Q: Which surface of the target does the nanobody cover? The target is a DUF4926 domain-containing protein from Acidithiobacillus.

Target sequence: MKVLDVVALVREDTQNGLHRGQVGTIVETIAPGQYLVEFANLNGEAYAFLALSEHDLLRLHHQPALKVA

Starting nanobody: QVQLQESGGGLVQAGGSLRLSCAASGSISSLLRIDWDRQAPGKQRELVATIYRSGAIEYADSVKGRFTISRDNAKNTVYLQMNSLKPEDTAVYYCNAIDLLSPGNYKQYWGQGTQVTVSS

A model of the two together, with the target as the first chain:
């Protein structure tokens, strides 16, 4: 996982009002396997910044359509 | 506490360029995120560009390839270079910053805005 990766929370975080499947963006690497994640609304307004383990996160990515054959 | 002041707005013809500046009253090197937003009359404010203290940058799709955000930490200033301007870019442009005090605890600061008007 790296900065600007899009990730989903794989557990509930009721203390911070976040739900399993909630999508955020990695904005810093704090330590190996530890990331600062930004959660924002559809207007790009941040509503949470959390330090999370890679084990709490599922990396999401879009691959370009392959031009093959 | 950080105060932000935008400048560089004005009237420009379509296809022209402007550079906006956002001067901060203190150091910007520790601010987690600095944004440019814009708001046209009667419309919702929209995010235009973001620069993170990590150096990561994001743009709204509507401005990609035309606008460039940058910063100068020595001058405590963030810039928005706006090229190939369109009438649709007409808005008040705001800078704002996020200061992350601890995980889960942040403050946000807004400037007063600068008007950009793009004539056809």
């Amino acid at each position: 996982m790296k900065v600007l990766d899009v990730v989903a929370l794989v557990r509930e975080d009721t203390q911070n009002g976040l739900h399993r499947g909630q999508v955020g963006t990695i904005v810093e690497t704090i330590a190996p396997g530890q990331y600062l994640v930004e959660f924002a609304n559809l207007n790009g307004e941040a509503y949470a910044f959390l330090a999370l383990s890679e084990h709490d996160l599922l990396r999401l990515h879009h691959q370009p359509a392959l031009k093959v054959a | 506490q950080v105060q932000l002041q935008e400048s560089g707005g004005g009237l420009v013809q379509a296809g022209g360029s402007l550079r906006l500046s956002c001067a901060a009253s203190g150091s910007i090197s520790s601010l987690l995120r600095i944004d440019w937003d814009r708001q046209a009359p009667g419309k919702q404010r929209e995010l235009v560009a973001t620069i993170y203290r990590s150096g990561a940058i994001e743009y709204a799709d509507s401005v990609k390839g035309r606008f460039t955000i940058s910063r100068d930490n020595a001058k405590n200033t963030v810039y928005l270079q706006m090229n190939s301007l369109k009438p649709e870019d007409t808005a008040v442009y705001y800078c704002n910053a996020i200061d992350l005090l601890s995980p889960g605890n942040y403050k946000q600061y807004w400037g007063q805005g600068t008007q950009v008007t793009v004539s056809s």

A: It covers mostly β-strands, where the target's hydrophobic L4, V27, L36 and F49 lie alongside the acidic E28 and E38, plus an adjoining loop around G44. Numbering runs sequentially along each chain, without an antibody scheme. All structures and binding effects here are predictions and may be mistaken.

Q: The first candidate is I57T/Y106F. The binder's I57, in CDR2, grazes target L4, while Y106, in CDR3, rests on target F49 and hydrogen-bonds to the A46 backbone. What happens?

A: Predicted affinity is essentially unchanged, so the starting design remains the current lead. F106 gives up the hydrogen bond but packs against target Y47 and F49, and T57 still grazes L4. Binder R45 also loses its salt bridge to target E45. The ring at 106 may matter more than its hydroxyl.

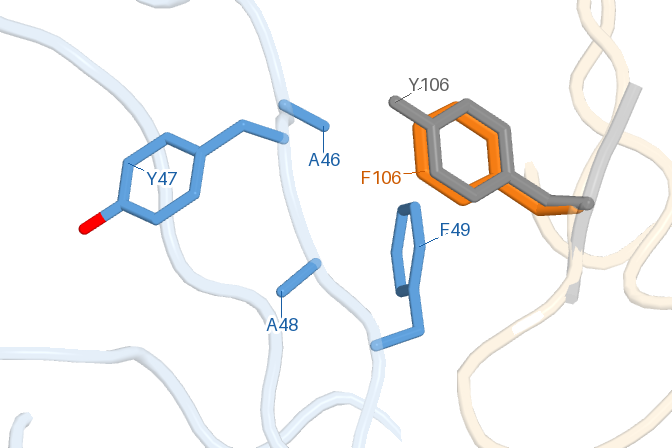
Y106F beside target A46, Y47, A48 and F49, with the old side chain gray, the new one orange and target residues blue. Dashes in these pictures mark polar contacts in a single prediction; the text follows the consensus of the predictions, so the two can differ.

Q: What about S54I/G104Y? S54 in CDR2 brushes target V3 and V27, and G104 in CDR3 makes a backbone hydrogen bond with target F49.

A: This candidate ranks lower. No reliable pose emerges, so its contacts are unknown. Both mutations add bulk, and replacing glycine may also restrict the loop's shape.

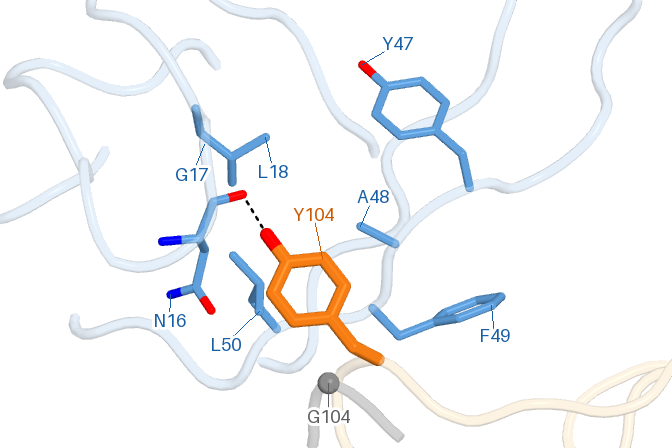
G104Y near target N16, G17, L18 and Y47 through L50.

Q: In R53K/P103I, the CDR2 arginine forms a salt bridge with target E28, and the CDR3 proline lies against target A51. How does it fare?

A: The pair is predicted to impair binding, and its placement is uncertain. Lysine keeps the charge with less reach and fewer hydrogen-bond donors, while losing proline could loosen CDR3. Either might be responsible.

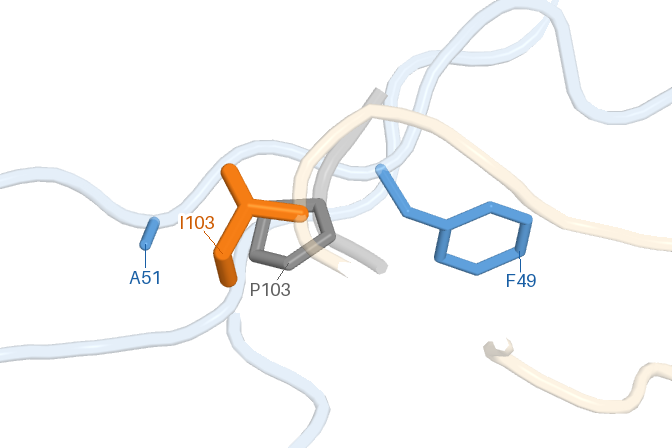
P103I with target F49 and A51.

Q: And Y52I/L100I? Y52 in CDR2 packs against target L4, V27 and E38, and hydrogen-bonds to E38. L100 in CDR3 sits on target L36 and F49.

A: Predicted affinity decreases, with no dependable model of the complex. Isoleucine cannot supply tyrosine's hydrogen bond, and its branching near the backbone may fit poorly at 100.

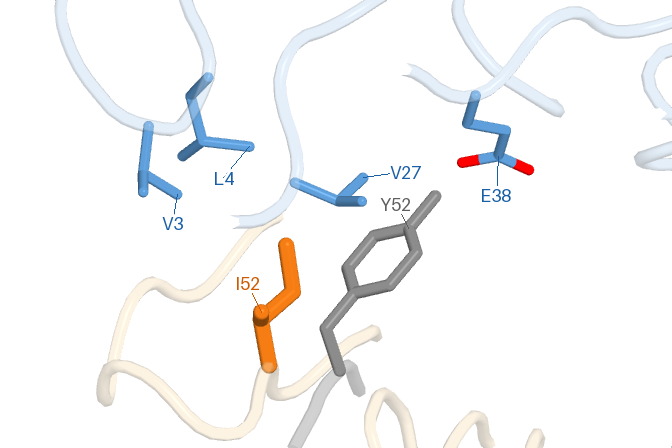
Y52I among target V3, L4, V27 and E38.

Q: What does L100Y do alone, replacing that leucine on target L36 and F49?

A: It underperforms in silico against the current lead. Without a trustworthy pose, contacts cannot explain why. Perhaps the loop, in this sequence, does not readily seat the ring.

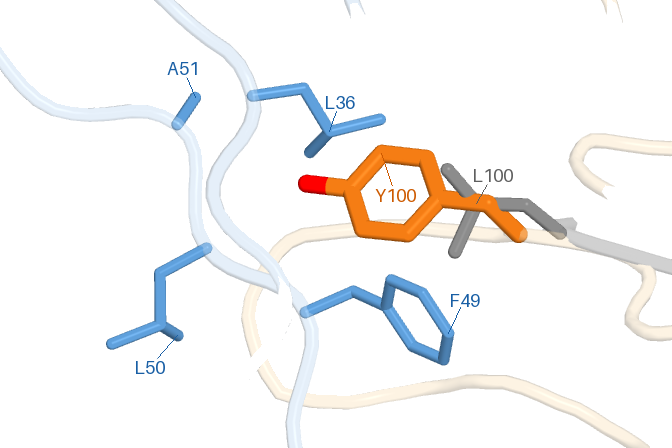
L100Y with target L36, F49, L50 and A51.

Q: Y52H/L100N changes the tyrosine bonded to target E38 and the leucine on target L36 and F49. Where does it rank?

A: Far lower, and the binding geometry is unresolved. Both replacements are more polar, so they plausibly cover the hydrophobic surface less well, though their effects cannot be separated.

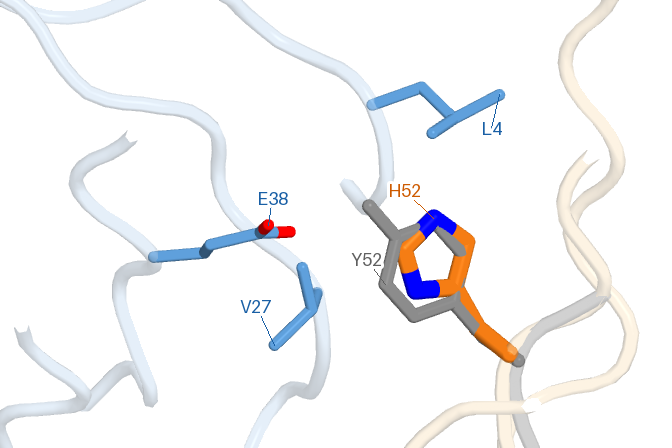
Y52H, laid onto the earlier design's pose, with target L4, V27 and E38.

Q: Take R53N/G104K, which alters the salt-bridge partner of target E28 and the glycine bonded to target F49's backbone.

A: Predicted affinity is lower, and no convincing pose is found. Neutral asparagine cannot form a salt bridge, and lysine may strain the loop at 104.

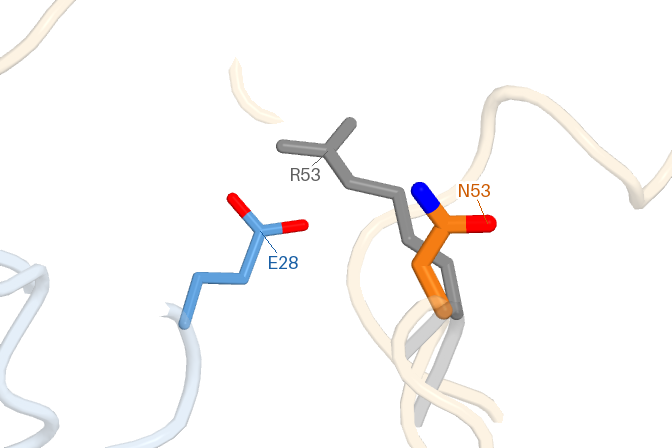
R53N beside target E28.

Q: How about S54I/L100G? The serine lightly touches target V3 and V27, and the leucine covers target L36 and F49.

A: The candidate ranks below the current lead, with no settled position on the target. Glycine removes the side chain at 100, probably sacrificing hydrophobic packing, though isoleucine at 54 could also contribute.

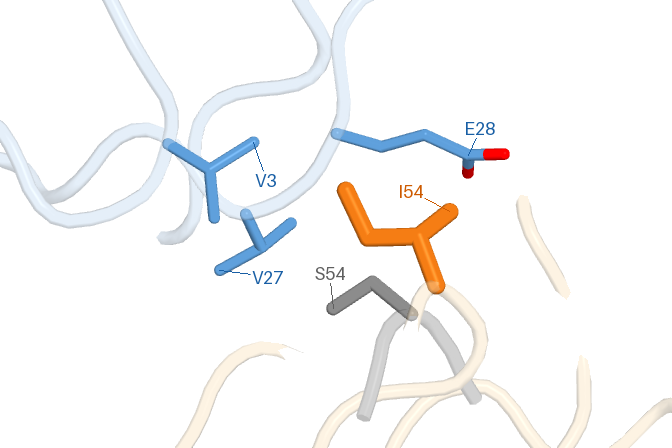
S54I near target V3, V27 and E28.

Q: A56W replaces a CDR2 alanine that packs against target L4. What is the effect?

A: This mutation is predicted to impair binding. Its pose is unreliable, but a reasonable inference is that a space suited to a methyl group cannot hold tryptophan.

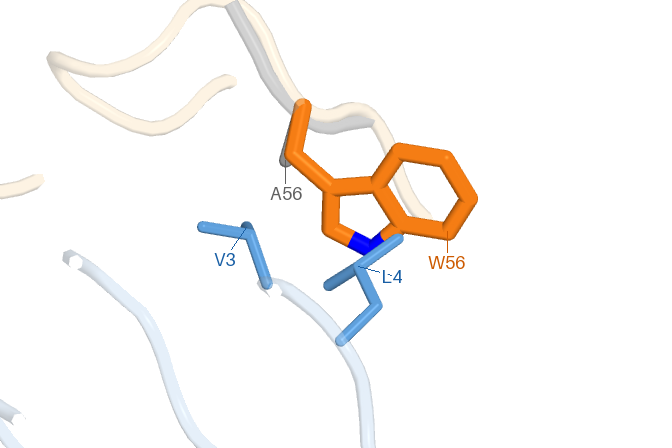
A56W, laid onto the earlier design's pose, with target V3 and L4.

Q: Next is S54A/Y106W. S54 skims target V3 and V27, while Y106 contacts target F49 and hydrogen-bonds to the A46 backbone.

A: Predicted affinity increases, and this becomes the current lead. W106 spreads across target A46, Y47 and F49, without the old hydrogen bond, while A54 only brushes V27 and E28. The broader ring is a plausible source of the gain, but neither mutation is assessed alone.

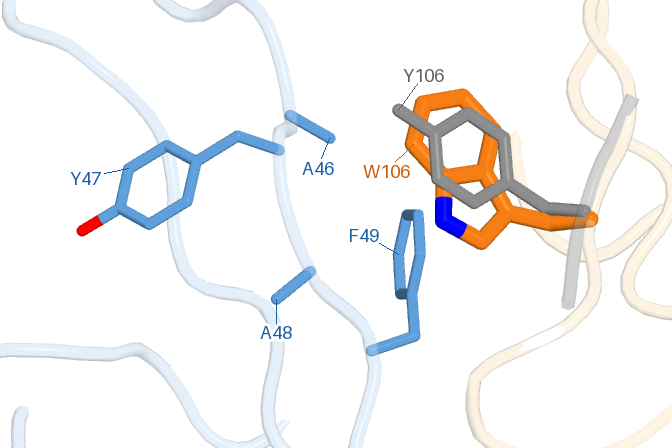
Y106W against target A46, Y47, A48 and F49.

Q: On that background, what about R33Y/L100M? R33 in CDR1 packs against target E38, forms a salt bridge with it and hydrogen-bonds to the G44 backbone. L100 still lies on target L36 and F49.

A: It underperforms the current lead in silico and gives no clear pose. Tyrosine removes the positive charge facing E38, which seems costly, although methionine's flexibility may play a part.

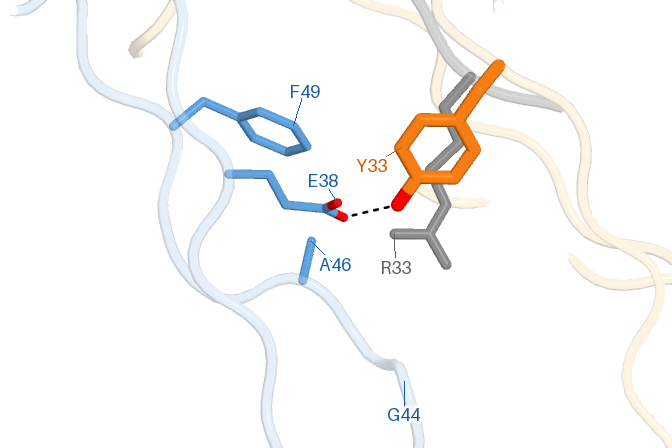
R33Y with target E38, G44, A46 and F49.

Q: In L32V/Y52N, the CDR1 leucine packs against target L36 and F49, and the tyrosine touches target V27 and hydrogen-bonds to E38. What follows?

A: Predicted affinity falls sharply, and the complex cannot be modelled with confidence. Both side chains shrink, so they may no longer reach their partners. Every candidate lacking Y52 has ranked lower, though each carries a second mutation.

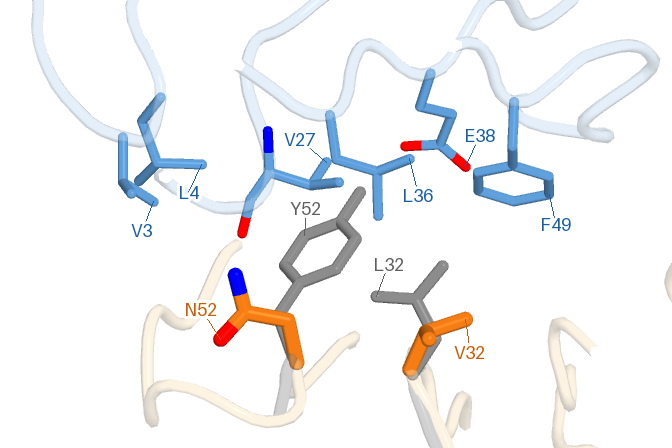
Y52N and L32V, laid onto the earlier design's pose, with target V3, L4, V27, L36, E38 and F49.

Q: Consider L100Y/K107P. The leucine sits on target L36 and F49, while K107 in CDR3 has no consistent contact with the target.

A: This candidate ranks higher and becomes the current lead. Y100 packs against L36 and F49, and P107 makes no lasting contact. Binder L32 now touches target V27, while binder P103 loses its contact with target A51, and G104 its hydrogen bond to F49.

L100Y alone ranked lower in the starting design, so context matters. Proline may shape CDR3 to accommodate the ring, but the inherited S54A/Y106W could also be what makes the difference.

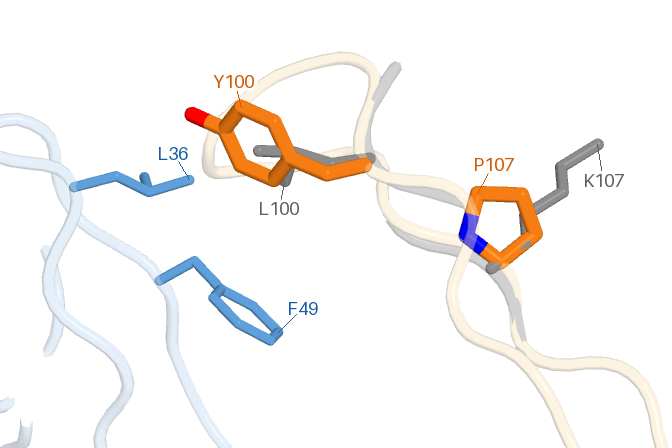
L100Y/K107P with target L36 and F49.

Q: What if Y100V replaces that tyrosine on target L36 and F49?

A: Predicted affinity is much lower. V100 keeps contact with F49 but loses L36. This single mutation suggests that position 100 needs enough reach to span both.

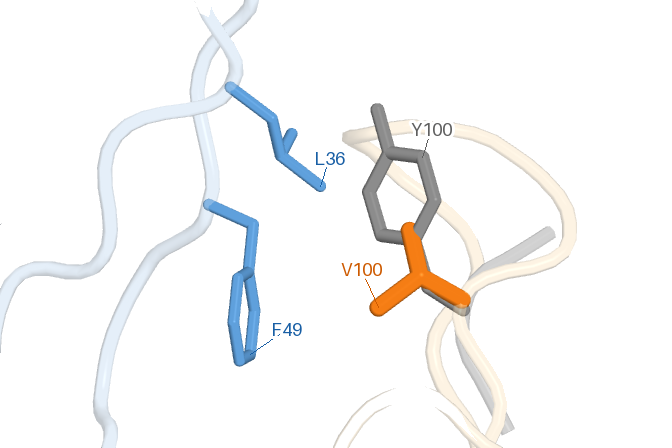
Y100V beside target L36 and F49.

Q: E58R reverses the charge of a CDR2 residue packed against target L4. How does it compare?

A: It is predicted to improve binding and is carried forward as the current lead. R58 still packs against L4 and shows no new salt bridge, so contacts alone do not explain the gain. A positive charge may simply suit this acidic face better.

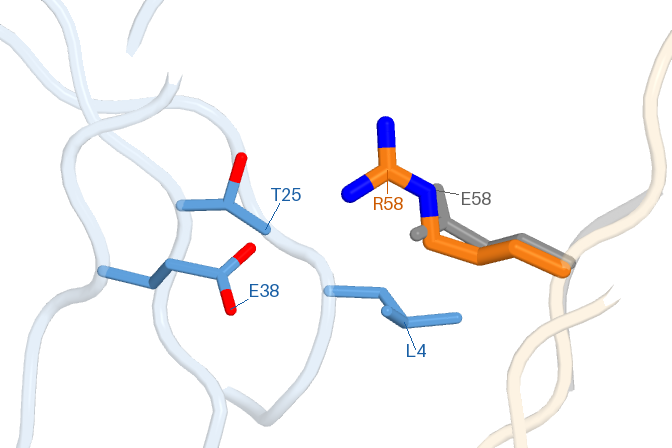
E58R with target L4, T25 and E38.

Q: And R53L/W106F? R53 pairs with target E28, and W106 covers target A46, Y47 and F49.

A: The candidate ranks far below the current lead. L53 merely grazes E28, with the salt bridge gone, and F106 contacts target Y47, A48 and F49 but not A46. Both losses could matter. Phenylalanine was tolerated in place of tyrosine earlier, but that does not show it can replace tryptophan.

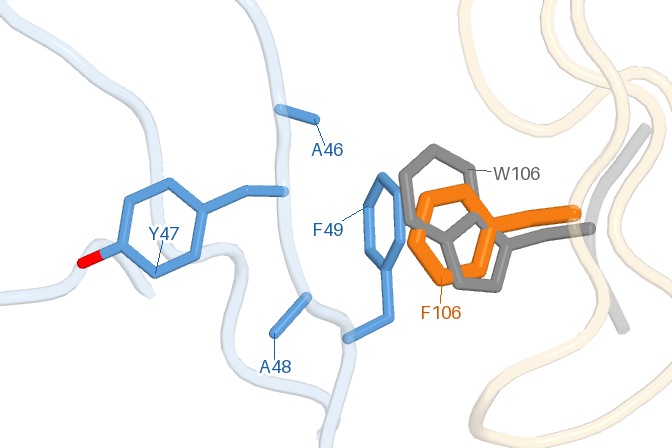
W106F against target A46, Y47, A48 and F49.

Q: Which design comes out best overall?

A: The one carrying S54A/E58R/L100Y/Y106W/K107P. Its predicted affinity is far higher than the starting design's, with moderate confidence in the modelled interface.

Final nanobody: QVQLQESGGGLVQAGGSLRLSCAASGSISSLLRIDWDRQAPGKQRELVATIYRAGAIRYADSVKGRFTISRDNAKNTVYLQMNSLKPEDTAVYYCNAIDYLSPGNWPQYWGQGTQVTVSS

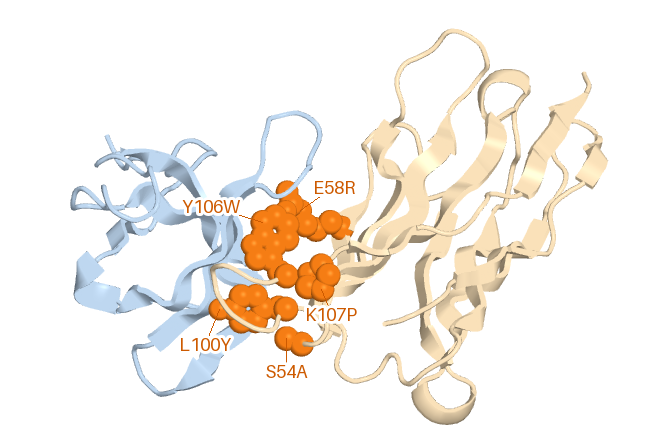
The whole final complex, with the target pale blue, the binder pale orange and side chains that differ from the start shown as orange spheres.

Q: What does this target want from a binder?

A: The predictions favor broad hydrophobic coverage around target F49, supplied by binder L32, I98, Y100 and W106. Position 100 should also reach target L36, with tyrosine favored only in the context of A54, W106 and P107. At 106, a large aromatic spanning target A46, Y47 and F49 appears suitable.

For the acidic residues, they favor binder R33 facing target E38, R53 facing E28, and Y52 combining packing on V27 with a hydrogen bond to E38. That support comes from contacts and paired mutations, so individual contributions are uncertain. Near target L4, single mutations favor arginine over glutamate at binder position 58 and alanine over tryptophan at 56.

The predictions argue against short side chains at 100 and bulk at 56 and, more tentatively, against enlarging 54 or giving up Y52 or the arginines that pair with the target's glutamates.